# Side-chain choices in a minibinder for an ABM domain-containing protein

The target is an ABM domain-containing protein from Actinomycetes.

Target sequence: MFGLFVRFTCKDDAAAAAFDDLVARTGELIRANEPGTVVYAVHRVDGRPLERVFYELYRDKEAFEEHESKAYVRAFLSQRDQYLSAVEVDRLDFVSGKGVDVEH

Starting binder sequence: HLSPAERANLEIVEKMFLGLIAGLLEPIRAFKSGKLTAAELLGIFEDSVKEIAPIITKQQQAQLVAAMKSTLESGKLDEYVREGIEYARKQQVS

Predicted starting complex, target first:
């Protein structure tokens, strides 16, 4: 499995609210259309009200490329930067876990 | 003369337009080879706009369709194909 850890910093409270709305609407499309996206989890960070952390887990690199190919994912990427002051991305290789066992 | 908000919206629409173009390279090739009409290509583009409609405004939907109509009328499609490929290559993940 292939993962991402993404840290977002929003510009201000209004931008954070708009970003959360955009993310929620994008998340519905991911849920409906991406069986290869095992996890797409969005978090607030305790004590850091402008920060959001995404944990994303894809069945394999092909599933990640499928996610990136979606028109709504490209539209999300084009819209999000107006709300953000920072984006940091870590690419992750899955080692082990609980609750993410994807048997065929 | 555009306000800062209007300028920011048009920049976002331009990026979305380039992203949609980058996803339609096969239909565009069919159009250029005469296998599709301009109206058929516009219809395929409009279907792609419908796919992203849940996360964009109605104004942005109209602006995207108008941009494609203008592109087909002005003959700038090859230019936007090149820009769309470059834009898609540079996008950050999430």

All structures here, and all verdicts on whether binding rises, falls or holds, are computed rather than measured.

## The outer surface and the C-terminal tail

Q: Binder R29, in helix 1, has no lasting contact with the target. Is R29E likely to improve, impair or maintain binding?

A: It is predicted to maintain binding. E29 also stays clear of the target, which probably explains why reversing the charge matters little. The starting design remains the reference, the best design so far.

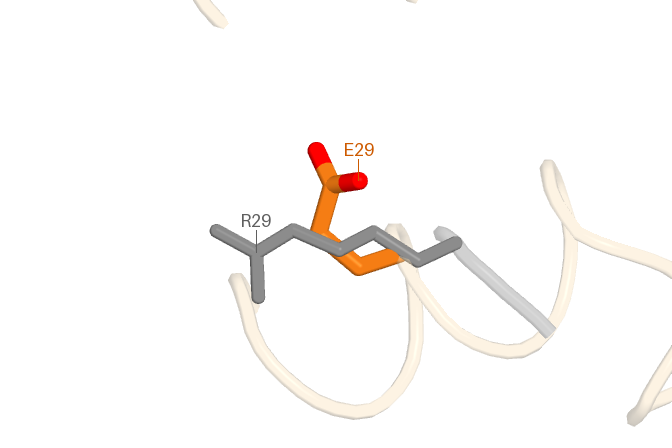
R29E is shown with the old side chain in gray and the new in orange; target residues, blue in close-ups, are too distant to appear here. In every panel, a dashed line is a polar contact in that particular model; only those that persist from model to model count as bonds in the text.

Q: V93, in the binder's tail, rests against target L4, F64 and V89. If V93P were made, would binding suffer?

A: No, predicted binding improves, and this mutant becomes the reference. P93 keeps the same partners, while binder K15 and M16 gain contacts with target S78, and binder L20 with target A71. Proline restricts the backbone and may hold the tail in a shape suited to this hydrophobic patch.

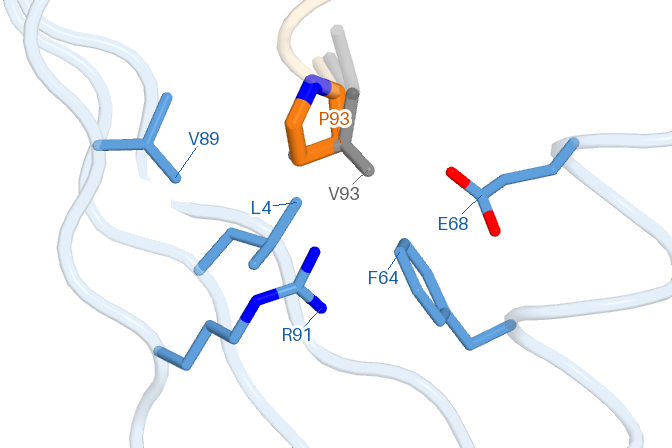
V93P is shown with target L4, F64, E68, V89 and R91.

Q: Binder I52, in helix 2, sits against target A71, Y72 and A75, and binder P93 against target L4, F64 and V89. Is the I52L/P93W mutant a stronger or weaker binder than the reference?

A: Far weaker, by prediction. No reliable bound arrangement emerges, so there are no new contacts to read. Tryptophan may be too large for the tail's site, but its effect cannot be separated from that of I52L.

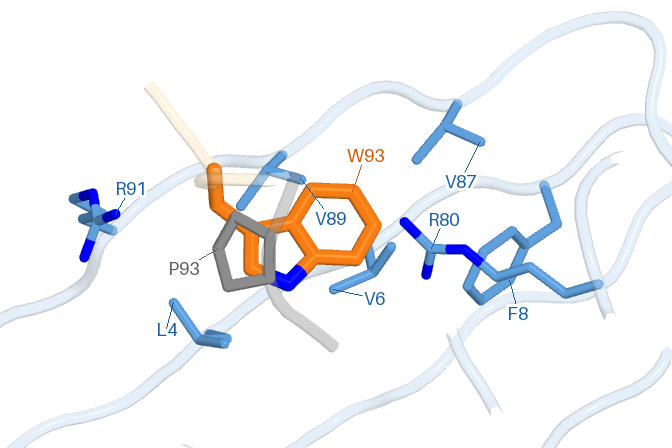
P93W is laid onto the earlier design's pose, near target L4, V6, F8 and V89.

Q: Binder Q92 lies against target V87 and hydrogen-bonds through its backbone to target R80. Assuming the Q92P mutant were built, would it beat the reference?

A: Most likely yes, according to the prediction, and Q92P is carried forward. P92 keeps both interactions, although a few others lapse, including the bond from binder S94 to target R80. The contacts do not explain the gain; a second proline may stiffen the tail further.

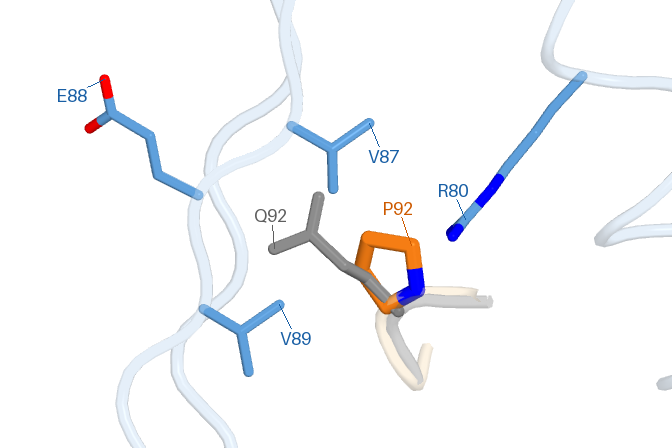
Q92P is shown with target R80, V87, E88 and V89.

## Around target A71 to Q79

Q: Binder E51 touches target A71, and binder I52 touches target A71, Y72 and A75. Is E51I/I52E an upgrade over the reference?

A: No, it is a large predicted downgrade. I51 makes no lasting contact. E52 keeps A71 and forms a backbone-to-backbone hydrogen bond with Y72, but the packing against Y72 and A75 is gone. A carboxylate probably suits this largely nonpolar surface poorly, though E51I may share the blame.

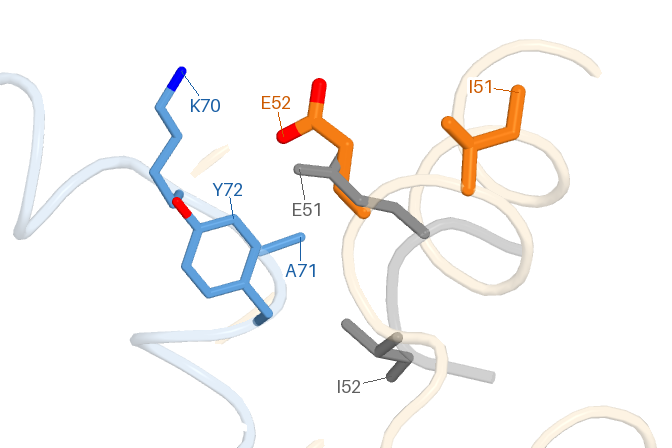
I52E and E51I are shown with target K70, A71 and Y72, with the old binder laid onto the new pose.

Q: Binder A88, in helix 4, only grazes target R74, and binder Q91, in the tail, brushes target L77, R80 and D81. Would you classify A88D/Q91R as affinity-enhancing, affinity-reducing or neutral?

A: Affinity-enhancing in the model, and both substitutions enter the reference. D88 forms a salt bridge with target R74. Binder R91 lies against target L77 and hydrogen-bonds to target S78 and the R74 backbone. Both positions now engage the target, and the aspartate may offset repulsion between the two arginines.

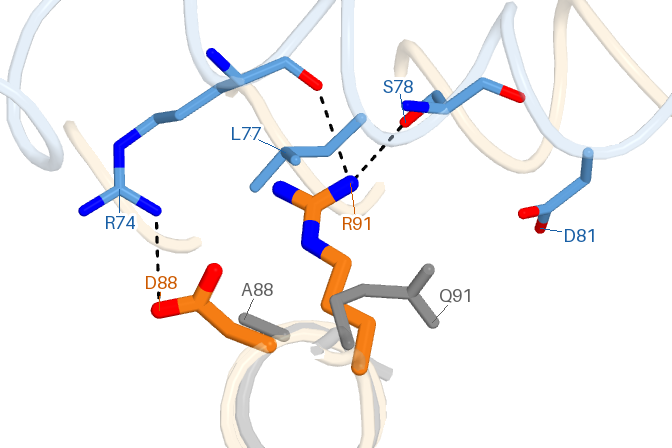
Q91R and A88D are shown with target R74, L77, S78 and D81.

Q: In binder helix 1, M16 lies across target A75, S78 and Q79, and the G19 backbone hydrogen-bonds to target R74. Does M16N/G19D improve, impair or maintain binding?

A: It is expected to maintain binding, so the reference stays. N16 hydrogen-bonds to target Q79 and the A75 backbone, while D19 touches target R74 and bonds to S78. Elsewhere, contacts are both gained and lost. The new polar bonds may only repay the cost of shedding water and displacing earlier interactions.

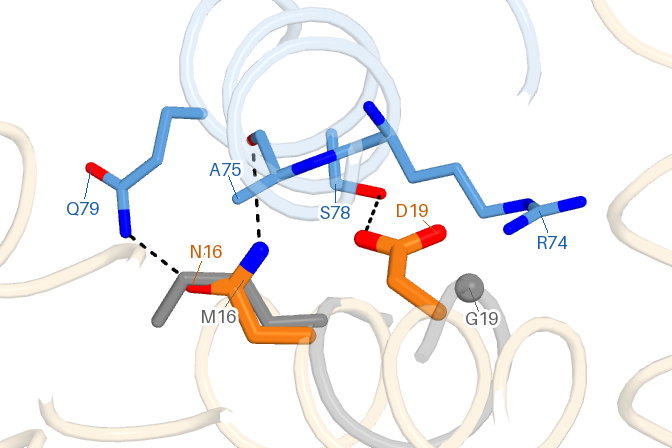
M16N and G19D are shown with target R74, A75, S78 and Q79.

Q: Binder L20, in helix 1, touches target A71, and binder Y87, in helix 4, hydrogen-bonds to target S78. If L20H and Y87E were made, would binding suffer?

A: Yes, predicted binding suffers. H20 only skims A71, E87 has no stable partner, and binder R91 loses its bond to the target R74 backbone. The lost nonpolar contact, the lost tyrosine bond or both could be responsible.

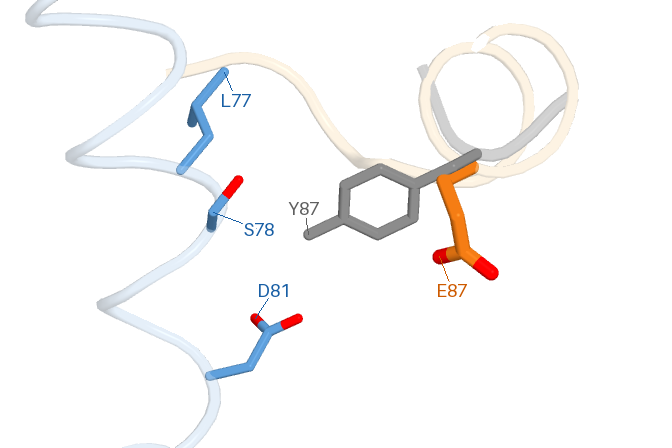
Y87E is shown with target L77, S78 and D81.

## The tail's tip and the interface edges

Q: Binder L20 touches target A71, and the backbone of the binder's terminal S94 hydrogen-bonds to target H67. Is the L20I/S94L mutant stronger or weaker than the reference?

A: It is computed to be far weaker. I20 loses A71, while L94 meets target F64, E68 and L77. A salt bridge from binder K15 to target D81 also disappears. A larger terminal residue may shift how the binder sits, although L20I could matter too.

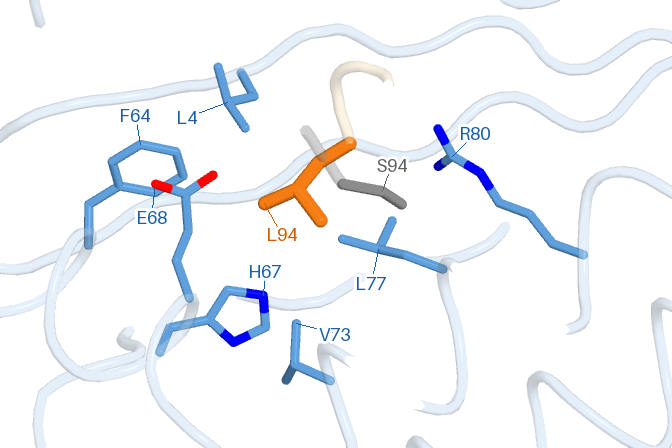
S94L is shown with target F64, H67, E68, L77 and R80.

Q: Binder I12, in helix 1, leans on target Q79 and Q82. Assuming the I12L mutant were built, would it beat the reference?

A: Probably not; they are predicted to be even, and I12 stays. L12 keeps Q79 but loses Q82, and binder M16 loses target A75. The site seems to accept either aliphatic shape.

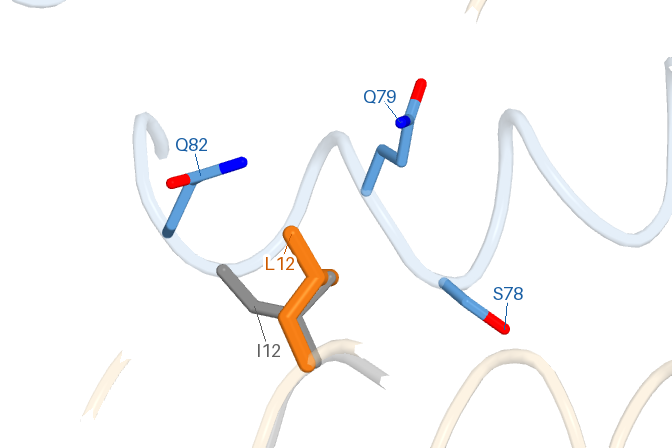
I12L is shown with target S78, Q79 and Q82.

Q: Binder P54, in the loop after helix 2, touches target L29 and bonds through its backbone to target R25. The binder's S94 backbone bonds to target H67. Is P54D/S94D an upgrade?

A: No, the model makes it a steep downgrade. D54 keeps the R25 bond but loses L29. D94 trades its H67 bond for contact with target L77, and binder P93 leaves target L4 and F64. Extra charge at the tip may unseat the tail, but neither substitution is tested alone.

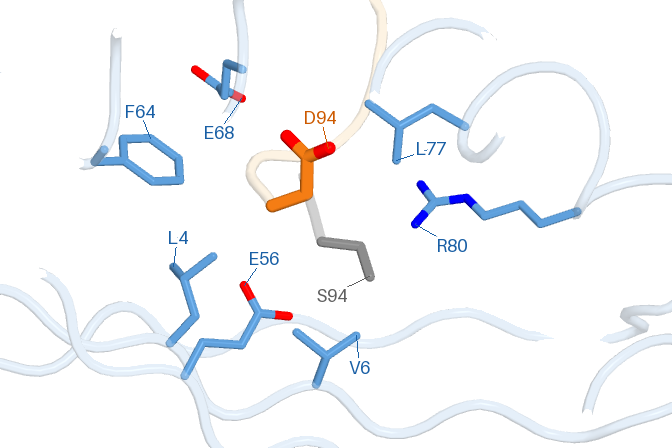
S94D is shown with target L4, E56, F64, E68, L77 and R80.

Q: Binder T71, in helix 3, has no persistent target contact, while binder P93 meets target L4, F64 and V89. Is T71V/P93V affinity-enhancing, affinity-reducing or neutral?

A: Strongly affinity-reducing, as modelled. V71 stays off the target and V93 keeps the same partners. Other contacts rearrange, with binder L20 and E51 leaving target A71. The result fits the earlier advantage of proline over valine, possibly through rigidity, though T71V may contribute.

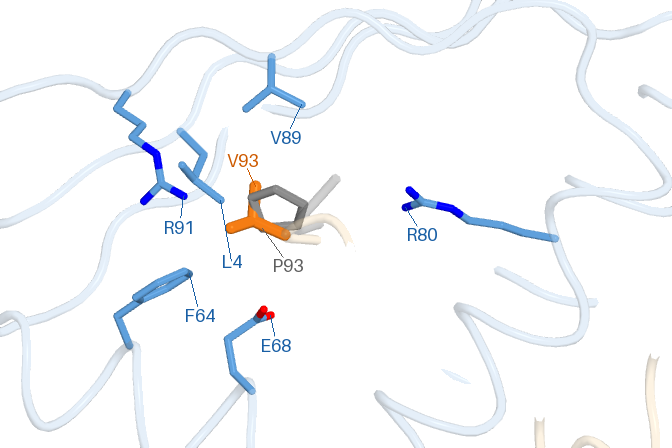
P93V is shown with target L4, F64 and V89.

## Helix 2 and the surrounding contacts

Q: Binder S48, in helix 2, only brushes target A71, and binder I56, in the following loop, grazes target R25 and Q79. Does S48D/I56T improve, impair or maintain binding?

A: It is predicted to improve binding, and the mutant becomes the reference. D48 settles against A71, while T56 remains at the fringe of Q79. Binder E51, I55 and S94 gain contacts with target Y72, L22 and V6, respectively. The benefit may come from better overall seating and cannot be assigned to either substitution.

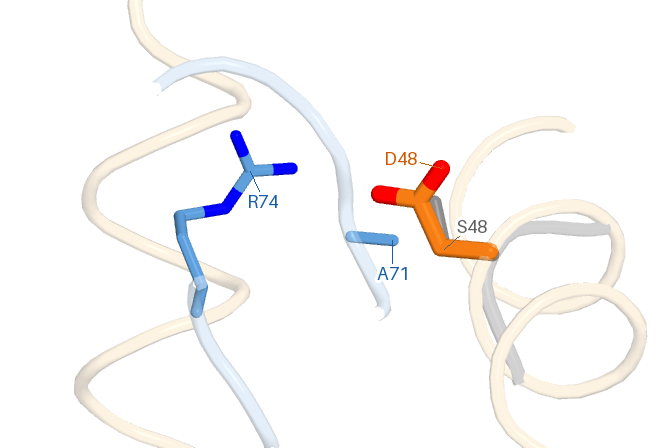
S48D is shown with target A71 and R74.

Q: Binder I52 contacts target A71, Y72 and A75. Binder S94 now touches target V6 and hydrogen-bonds to target Y40, H67 and R80. If I52Y and S94I were made, would binding suffer?

A: Yes, predicted binding suffers badly. The mutant cannot be placed on the target with confidence, so contacts offer no explanation. Both substitutions add bulk where space may be limited, and S94I also removes a hydroxyl.

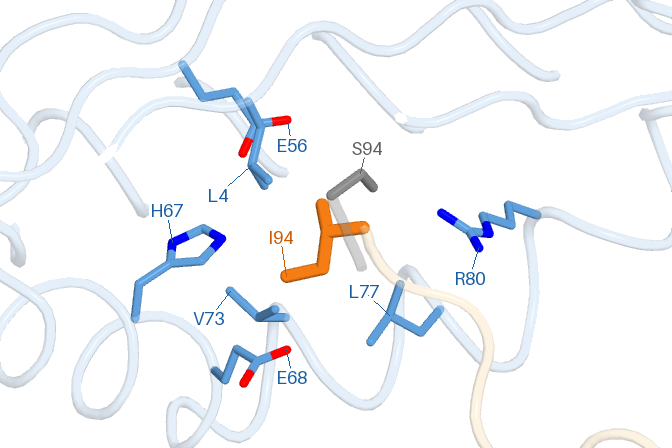
S94I is shown with target L4, H67, E68, L77 and R80.

Q: Binder I12 touches target Q79 and Q82, while T37 lies in a binder loop with no regular target contact. Is the I12L/T37S mutant stronger or weaker than the reference?

A: Neither; it is predicted to be about on par and is not kept. L12 again touches only Q79, and S37 stays off the target. The salt bridge from binder K15 to target D81 is among the contacts lost, suggesting that it is dispensable.

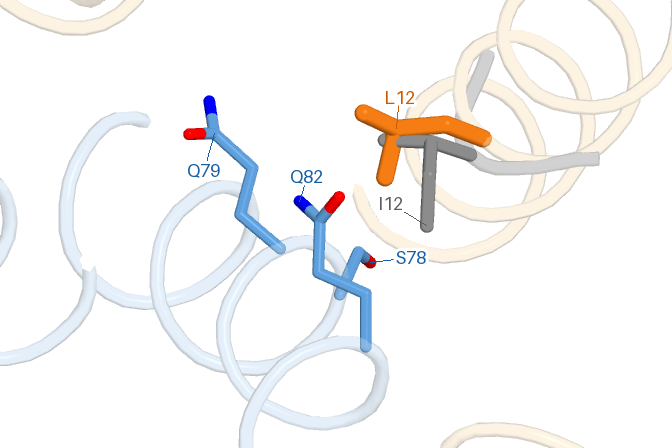
I12L is shown beside target S78, Q79 and Q82.

Q: Binder I52 sits on target A71, Y72 and A75, and binder Y87 bonds to target S78. Assuming the I52L/Y87E mutant were built, would it beat the reference?

A: Probably not; it is expected to fall short. L52 retains isoleucine's partners, whereas E87 loses the S78 bond. Both mutants carrying Y87E fare worse, which points toward the tyrosine, but a cost from leucine's different branching remains possible.

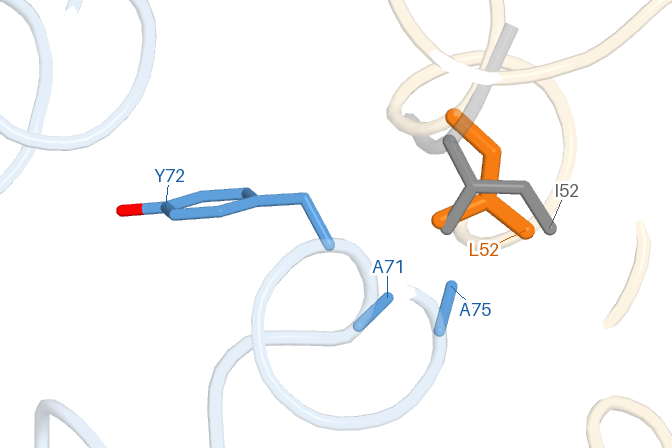
I52L is shown with target A71, Y72 and A75.

Q: Binder R91 lies against target L77 and hydrogen-bonds to target S78 and the R74 backbone. Is R91Y an upgrade over the reference?

A: No, it is a predicted downgrade. Y91 gives up those partners to touch and hydrogen-bond with target D81, and binder I55 loses target F76. Arginine's flexible reach and multiple hydrogen-bond donors probably suit this site better than a rigid ring.

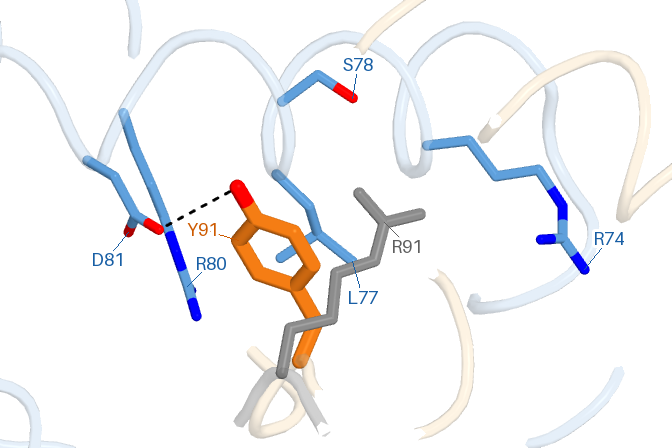
R91Y is shown with target R74, L77, S78, R80 and D81.

## The whole interface

The best design carries S48D, I56T, A88D, Q91R, Q92P and V93P. It is predicted to bind far better than the start, with a confidently modelled interface.

Its sequence: HLSPAERANLEIVEKMFLGLIAGLLEPIRAFKSGKLTAAELLGIFEDDVKEIAPITTKQQQAQLVAAMKSTLESGKLDEYVREGIEYDRKRPPS

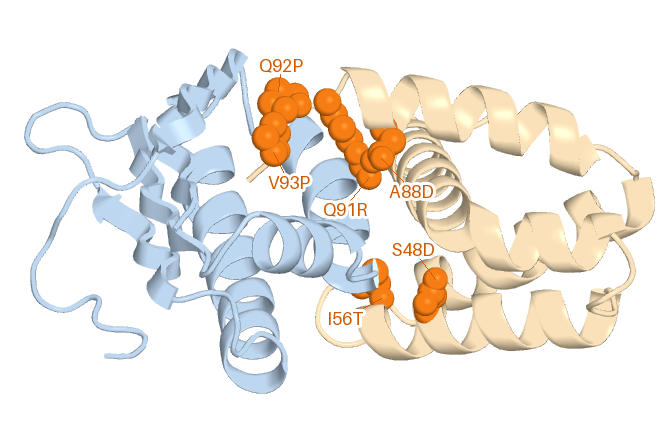
The whole complex is shown with the target in pale blue, the binder in pale orange and the side chains that differ from the start as orange spheres.

The predictions favor a binder that engages two areas. One is the target's hydrophobic patch of L4, F64, V87 and V89, met by binder P92 and P93. Each proline helps as a single substitution, probably by stiffening the tail. Beside them, the small, polar S94 is favored.

The other is the target's helical stretch from A71 to Q82. Aliphatic binder residues L20, I52 and I55 cover its nonpolar surface, although I55 is never varied. Binder Y87 and R91 supply long side chains that hydrogen-bond to target S78, and binder D88 pairs with target R74. D88, D48 and T56 are supported only as members of paired substitutions. Binder positions 12, 16, 19, 29 and 37 tolerate the alternatives tried, without predicted gain.

The predictions argue against tyrosine at binder position 91 and valine at 93. With less certainty, since these come in pairs, they also disfavor tryptophan at 93, acidic or aromatic residues at 52, larger or acidic residues at 94, and the tested replacements of L20, P54 and Y87.